The target is a GatB/YqeY domain-containing protein.

Target sequence: MTQTPLRQRLREALPAAMKARDRPAVTALRATLAAIDNAEAVTTEGGPPESLAIETLPVGVGATEVARRVLTEEDVRRIVRAEADDRERAATEYVELGRPERAEQLRAEAGALLAHL

Starting minibinder: SKEKKKIKKEYEKEFKKVFKKYKKFFDAEKIAKELLKRAKKIAKKYGKKLKKESALHRLLKHHIQQEYYESENEDELIKSVAEFLEFN

In silico complex, binder last:
């Protein structure tokens, strides 16, 4: 593993995959970068349940708990692994449905992600 | 068949509403969930069930991700998704 963070490596891989016309890689990279973005953004949109919001006191304490949207390198790695695993599961399901061409597409997508882990 | 075409048209009409809701925030997981909810209601209206429900959410999610970036416009995406559900 180089010094470059995984999220940045995925961003940098996307133009190369587009230039190579590697459709499975493009799909996988775009979808995974979107999943990372969604994980980073979701904490404020979901709105805290009233019981959870009690720990984020409105007076004098600052909103440190609410401001945590930073993903660690391990968080990003976990998301990328989950995206690859879900594609392999979908591929297995397509084989069972008699759709091996769809299964191969998903396995290629998973492989494009796993190459970065 | 005429019934299949009618179901597909109802899918397209309802799915347009879902994609309009998510225009600013693409979330294939939530879109697939909402599409399936509406598709189940339409299928029930015609006395039918969606097949392979346990796997269908995952497969639909991936179909949406693949087609979202490849389709030339929203209507083409919606038609592709409606066809996917009718076939599966």
């Amino acid at each position: 593993m180089t010094q470059t963070p995984l999220r940045q490596r995925l961003r940098e891989a996307l133009p190369a995959a587009m230039k190579a016309r590697d459709r499975p890689a493009v799909t996988a990279l775009r979808a995974t970068l979107a999943a990372i973005d969604n994980a980073e953004a979701v904490t404020t949109e979901g709105g805290p349940p009233e019981s959870l919001a009690i720990e984020t006191l409105p007076v004098g304490v600052g909103a440190t708990e609410v401001a945590r949207r930073v993903l660690t390198e391990e968080d990003v790695r976990r998301i990328v692994r989950a995206e690859a695993d879900d594609r392999e599961r979908a591929a297995t399901e397509y084989v069972e449905l008699g759709r091996p061409e769809r299964a191969e597409q998903l396995r290629a997508e998973a492989g494009a992600l796993l190459a970065h882990l | 068949s005429k019934e299949k075409k009618k179901i597909k048209k109802e899918y397209e009409k309802e799915f347009k509403k879902v994609f309009k809701k998510y225009k600013k925030f693409f979330d294939a997981e939530k879109i697939a969930k909402e599409l399936l909810k509406r598709a189940k209601k339409i299928a029930k209206k015609y006395g039918k069930k969606l097949k392979k429900e346990s796997a269908l959410h995952r497969l639909l999610k991936h179909h949406i991700q693949q087609e979202y970036y490849e389709s030339e416009n929203e209507d083409e995406l919606i038609k592709s998704v409606a066809e996917f559900l009718e076939f599966n």

All structures and binding outcomes described here are predictions, with no experimental measurements behind them.

## Trial 1: R58Q/N88Y

Binder Arg58, in helix 3, formed salt bridges with target Asp86 and Glu93, while binder Asn88 only grazed target Leu97 and Arg99. The calculation disfavored the pair, so the starting design remained the reference, the best design so far on which each trial was built.

Gln58 hydrogen-bonded to target Asp86, and Tyr88 rested on target Leu97. Losing the arginine's salt bridges probably outweighed these contacts, though the changes were not separated.

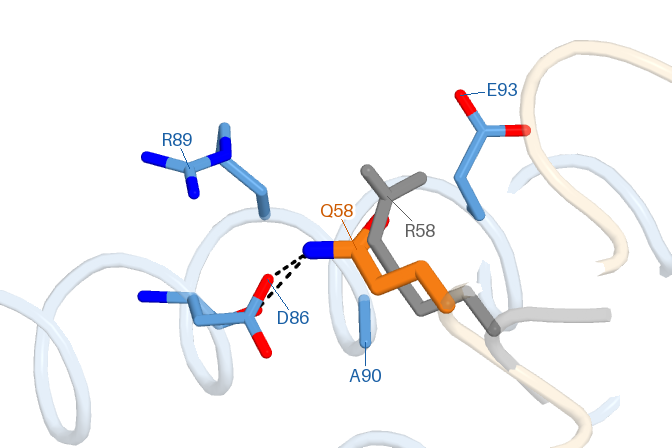
R58Q beside target Asp86, Arg89, Ala90 and Glu93, with the old side chain gray, the new one orange and target residues blue. Only one of the repeated predictions is pictured each time, with dashes for its possible hydrogen bonds; the text counts only contacts that most of the models share.

## Trial 2: F25K/Q66E

Binder Phe25 lay against target Asn38, and binder Gln66 touched target Thr27 while hydrogen-bonding to Arg102 and Glu109. The calculation was essentially indifferent, and the reference stayed.

Lys25 kept the contact with target Asn38. Glu66 formed a salt bridge with target Arg102 but sat near the negative Glu109, so attraction and repulsion may have cancelled.

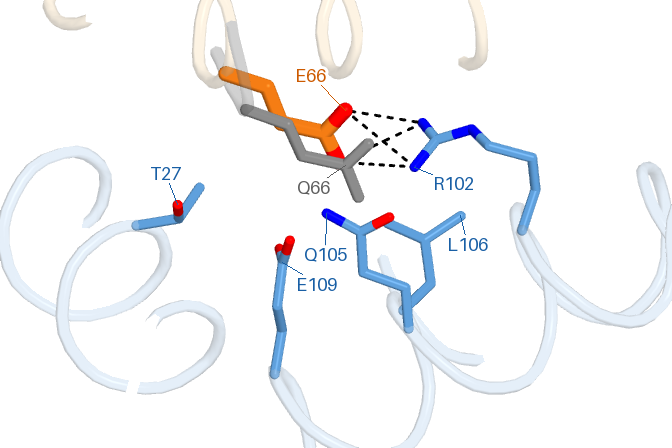
Q66E among target Thr27, Arg102 and Glu109.

## Trial 3: L56N

Leu56, in a binder loop, had no lasting contact with the target. Its replacement was favored by the calculation, and L56N entered the reference.

Asn56 hydrogen-bonded to target Glu93, and binder Glu53 settled against target Leu97. The likely benefit was exchanging an idle hydrophobic side chain for an amide that could donate a hydrogen bond to a nearby carboxylate.

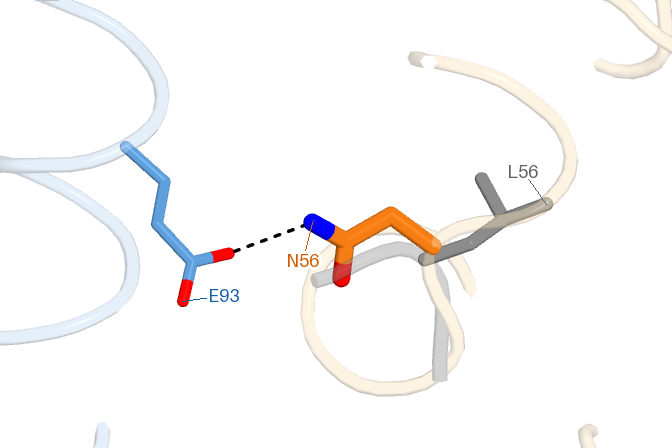
L56N next to target Glu93.

## Trial 4: Q65Y/Q66H

Binder Gln65 touched target Ala31 and hydrogen-bonded to Arg87, while binder Gln66 hydrogen-bonded to target Glu109. The pair came out about level with the reference and was not kept.

Tyr65 still touched target Ala31, and His66 only brushed target Thr27. Both hydrogen bonds disappeared without an evident cost, suggesting that they contributed little.

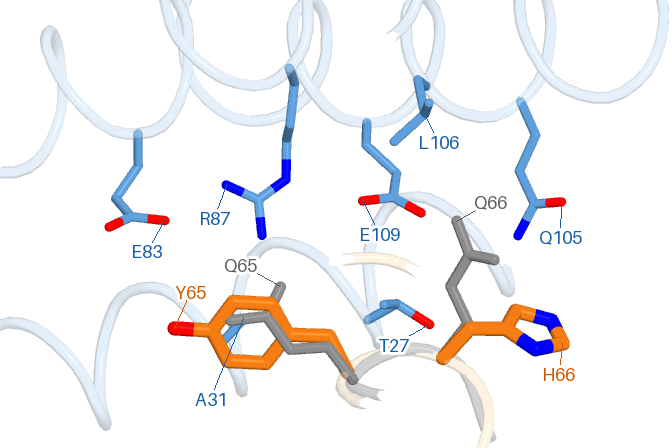
Q65Y/Q66H with target Thr27, Ala31, Arg87 and Glu109.

## Trial 5: L59I

Binder Leu59 nestled against target Ala90 and Tyr94. The calculation disfavored isoleucine in its place.

Ile59 left target Ala90 and touched Glu93, Tyr94 and Leu97. Isoleucine matches leucine in size but branches closer to the backbone, so shape probably mattered here.

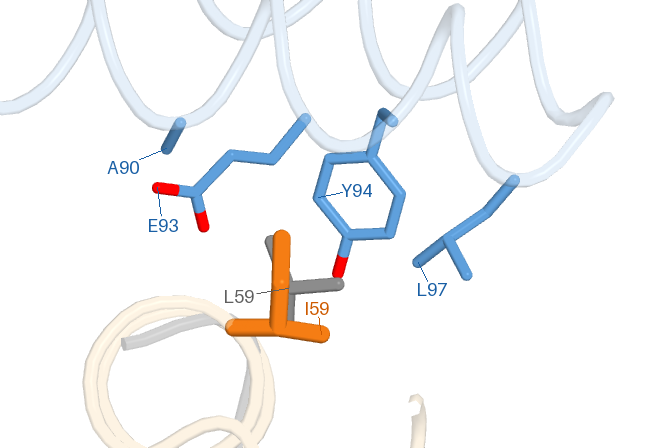
L59I against target Ala90, Glu93, Tyr94 and Leu97.

## Trial 6: R58N

Besides bridging target Asp86 and Glu93, binder Arg58 lay along target Arg89 and Ala90. The change to asparagine was strongly disfavored.

Asn58 made only a hydrogen bond to the backbone of target Asp86, and binder His62 lost its hydrogen bond to that residue. A short, neutral side chain apparently could not span the two acids.

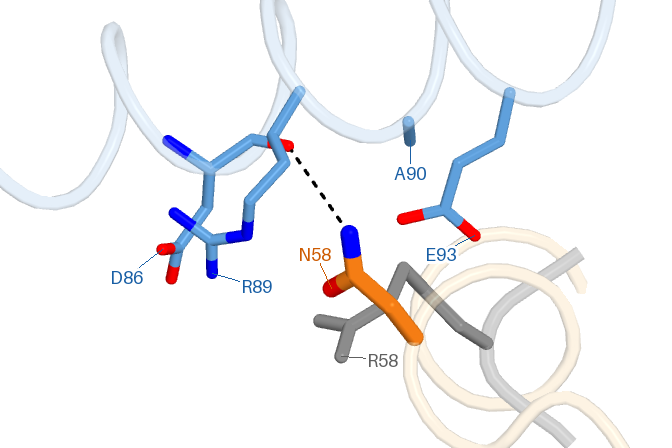
R58N near target Asp86, Arg89, Ala90 and Glu93.

## Trial 7: K61T/H62N

Binder Lys61 formed a salt bridge with target Asp86. Its neighbor His62 hydrogen-bonded to the same acid and touched target Arg87 and Leu106. The calculation heavily disfavored replacing them.

The binder could no longer be placed reliably on the target, leaving no new contacts to interpret. Removing two partners of target Asp86 may have undone an anchor, but neither change can be blamed individually.

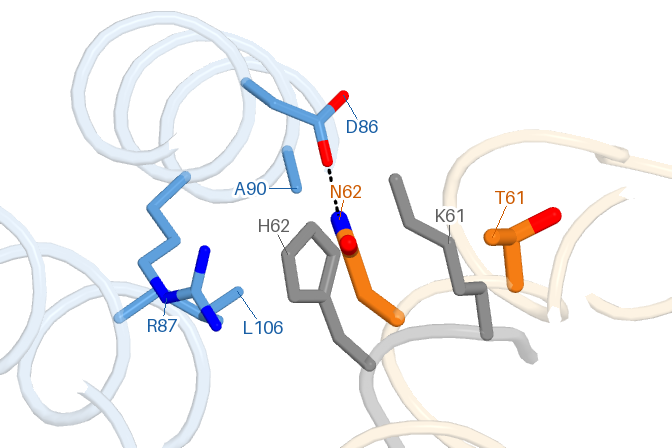
K61T/H62N with target Asp86, Arg87, Ala90 and Leu106.

## Trial 8: F26Y/E53F

Binder Phe26 scarcely reached target Asn38, whereas binder Glu53 touched target Leu97 and formed a salt bridge with Arg99. This combination was disfavored by the calculation.

Tyr26 made a backbone hydrogen bond to target Asn38, but binder Phe25 lost its contact there. Phe53 lay against target Leu97 and Arg99 with no charge to offer. That loss may have hurt, although binder Glu86 picked up a salt bridge to target Arg99, leaving the cause uncertain.

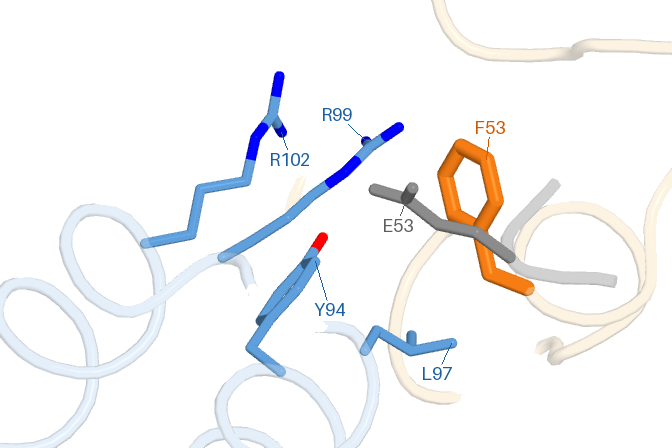
E53F beside target Tyr94, Leu97, Arg99 and Arg102.

## Trial 9: L59M/Q65S

Binder Leu59 sat on target Ala90 and Tyr94, and binder Gln65 engaged target Ala31 and Arg87. The calculation disfavored the pair by a wide margin.

Met59 moved off target Ala90 toward Glu93 and Leu97, as isoleucine had. Ser65 lost the hydrogen bond to target Arg87 and hardly reached Ala31. Either change could have loosened the fit of helix 3.

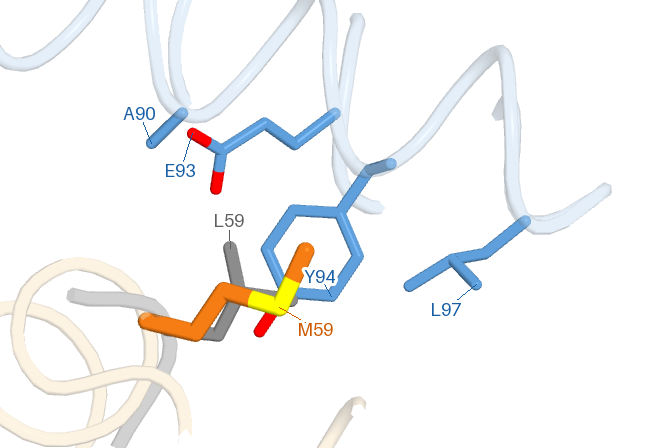
L59M with target Ala90, Glu93, Tyr94 and Leu97.

## Trial 10: R58W/Y69D

Binder Arg58 paired with target Asp86 and Glu93, while binder Tyr69 covered target Arg30 and Ala31. Together, the changes were strongly disfavored.

The binder shifted, with Trp58 against target Asp86, Arg87, Ala90 and Leu106, and Asp69 against target Arg30 alone. Binder Lys61 and His62 both lost their polar bonds to target Asp86. Disruption around that acid probably contributed, though the lost tyrosine ring may also have mattered.

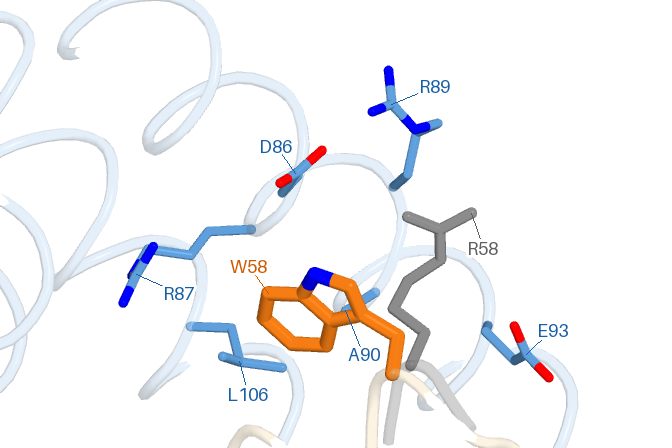
R58W among target Asp86, Arg87, Ala90, Glu93 and Leu106.

## Trial 11: R58K

Binder Arg58, the partner of target Asp86 and Glu93, was exchanged for another positive residue. The calculation disfavored the lysine.

Lys58 formed neither salt bridge and only skimmed target Asp86. Charge alone seemed insufficient: arginine's longer reach and broad guanidinium group probably let it engage both acids.

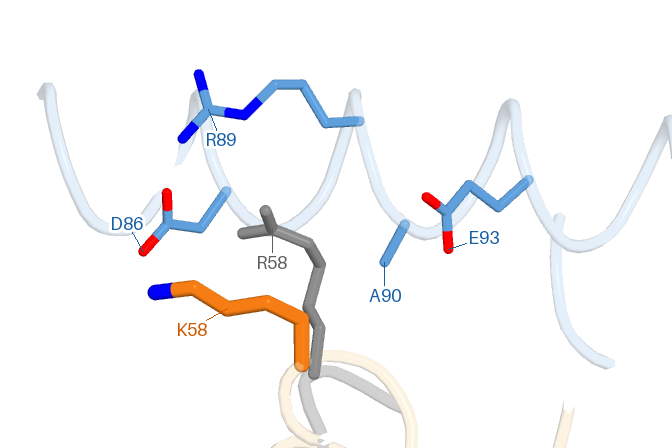
R58K beside target Asp86, Arg89, Ala90 and Glu93.

## Trial 12: L59M

Binder Leu59, in contact with target Ala90 and Tyr94, became methionine with no accompanying change. The result was strongly disfavored by the calculation.

Met59 again touched target Glu93, Tyr94 and Leu97 but not Ala90. This change alone was therefore enough for a large loss like that in trial 9, perhaps because a flexible, unbranched chain fitted less snugly.

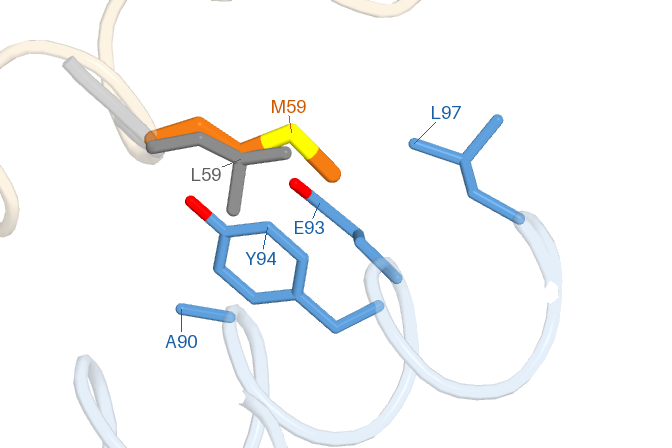
L59M against target Ala90, Glu93, Tyr94 and Leu97.

## Trial 13: F25L/D27N

In a binder loop, Phe25 touched target Asn38, while Asp27 had no regular partner on the target. The calculation favored the pair, and both changes joined L56N in the reference.

Leu25 contacted target Asp37 and Asn38, and Asn27 lay against Asn38 and hydrogen-bonded to it. Binder Tyr69 also gained a hydrogen bond to the backbone of target Arg30. A closer-fitting loop is a plausible explanation, with the credit belonging to the changes jointly.

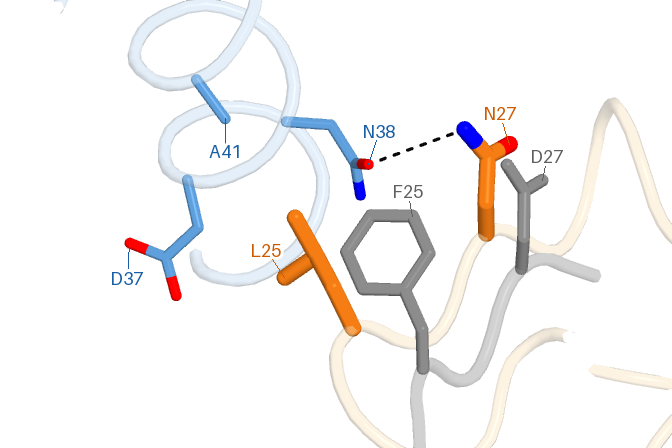
F25L/D27N next to target Asp37, Asn38 and Ala41.

## Trial 14: Y69L

Binder Tyr69 rested on target Arg30 and Ala31 and hydrogen-bonded to the Arg30 backbone. Leucine was disfavored here.

Leu69 touched target Thr27 and Arg30 without that bond, and binder Gln66 lost its bond to target Glu109. Tyrosine probably suited this spot by combining a broad ring with a polar hydroxyl.

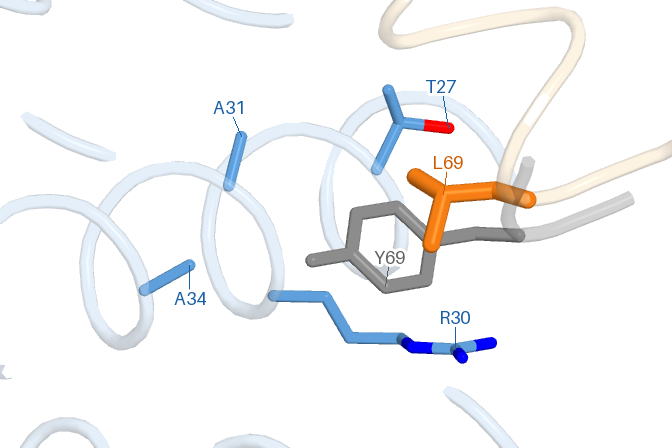
Y69L with target Thr27, Arg30, Ala31 and Ala34.

## Trial 15: L59W

Tryptophan replaced binder Leu59, which had rested on target Ala90 and Tyr94. The calculation heavily disfavored it.

Trp59 kept both contacts, added target Glu93 and Leu97, and hydrogen-bonded to the Ala90 backbone. Lost contact with Ala90 thus could not explain every result at this position. More likely, the site preferred leucine's particular size and shape.

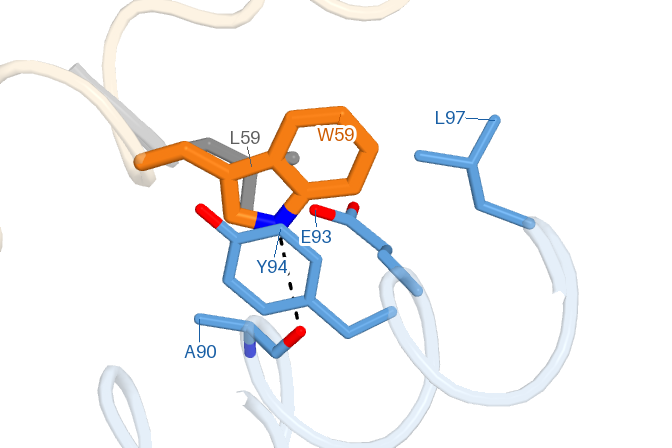
L59W among target Ala90, Glu93, Tyr94 and Leu97.

## Trial 16: K24R/F84V

Binder Lys24 made no persistent target contact, and binder Phe84, in helix 4, only grazed target Tyr94. The pair was strongly disfavored by the calculation.

Neither new residue engaged the target. Binder Tyr69 lost contact with target Ala31, while binder Gln66 gained a hydrogen bond to target Arg102. These contacts do not explain so large a loss; the phenylalanine may have supported the binder's own fold.

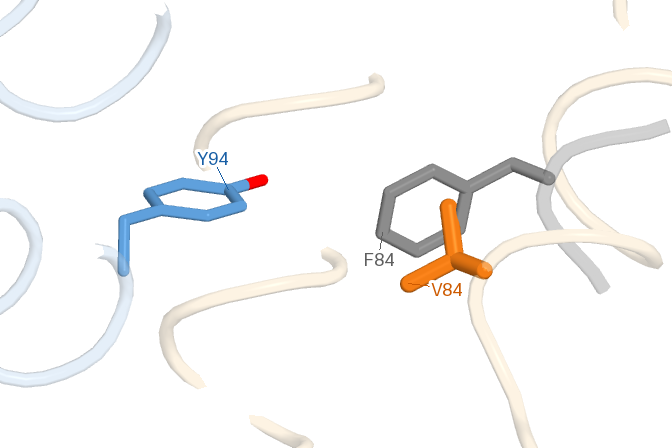
F84V near target Tyr94.

## Trial 17: K4R/E70G

Binder Lys4, in helix 1, had no stable target contact, while binder Glu70 formed a salt bridge with target Arg23. Favored by the calculation, both changes passed into the reference.

Arg4 found no target partner, and Gly70 barely reached target Arg23. Elsewhere, binder Glu53 gained contact with target Tyr94, and binder Leu59 with target Glu93. A subtle resettling may have helped, but the contacts give no clear reason, and neither change was tested alone.

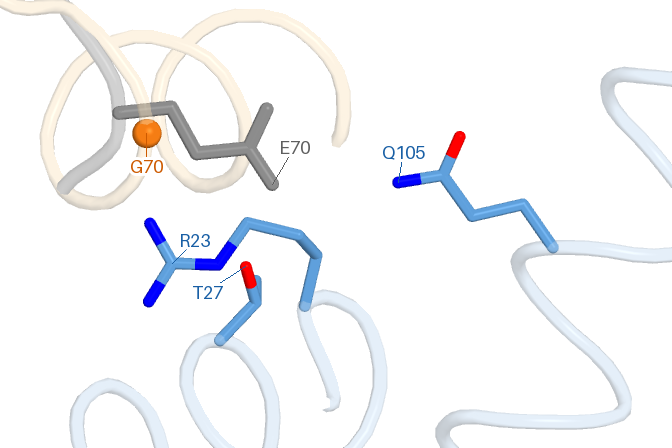
E70G beside target Arg23, Thr27 and Gln105.

## Trial 18: E53F/R58K

Binder Glu53 now formed salt bridges with target Arg99 and Arg102, as binder Arg58 did with target Asp86 and Glu93. The calculation disfavored the double change by a large margin.

Phe53 touched target Leu97 and Arg99, and Lys58 held no lasting contact. Losing charge pairing at both positions was the likely cause.

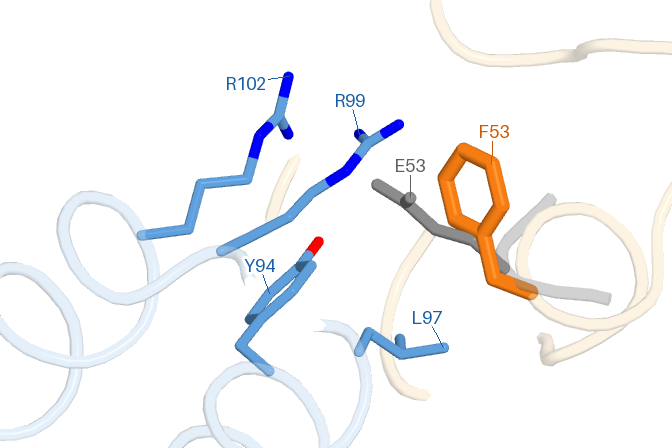
E53F with target Tyr94, Leu97, Arg99 and Arg102.

## The resulting design

The best design came from trial 17 and carried K4R/F25L/D27N/L56N/E70G. The calculation strongly favored it over the start and modelled its interface with confidence.

Final sequence: SKERKKIKKEYEKEFKKVFKKYKKLFNAEKIAKELLKRAKKIAKKYGKKLKKESANHRLLKHHIQQEYYGSENEDELIKSVAEFLEFN

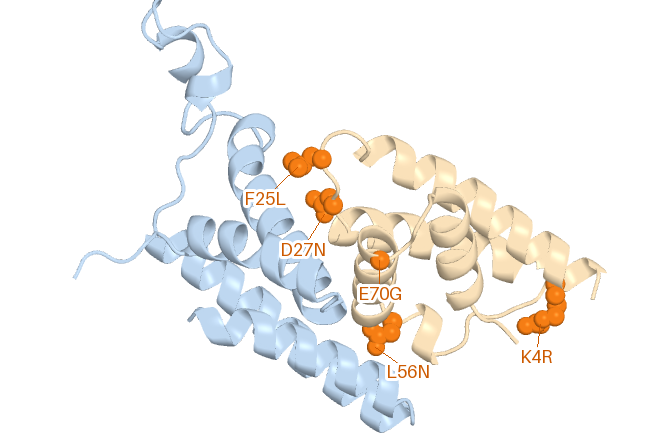
The final complex, with the target pale blue, the binder pale orange and side chains that differ from the start as orange spheres.

For this target, the predictions favor an interface carried by binder helix 3. They prefer arginine at 58 to bridge target Asp86 and Glu93, leucine at 59 against target Ala90 and Tyr94, and tyrosine at 69 over target Arg30 and Ala31. Binder Lys61 and His62, tested only together, appear important as further partners for target Asp86.

In the binder's loops, the predictions favor asparagine at 56 facing target Glu93, and the Leu25 and Asn27 pair around target Asn38. An acid at binder position 53 probably suits target Arg99 and Arg102. Binder positions 65 and 66 tolerated some paired changes, and the salt bridge from position 70 appeared dispensable.

The predictions argue against replacing binder Arg58 or Leu59, even with close chemical relatives, and against adding bulk merely to gain contacts. They also warn against K24R/F84V, a reminder that residues with little target contact are not necessarily free to change.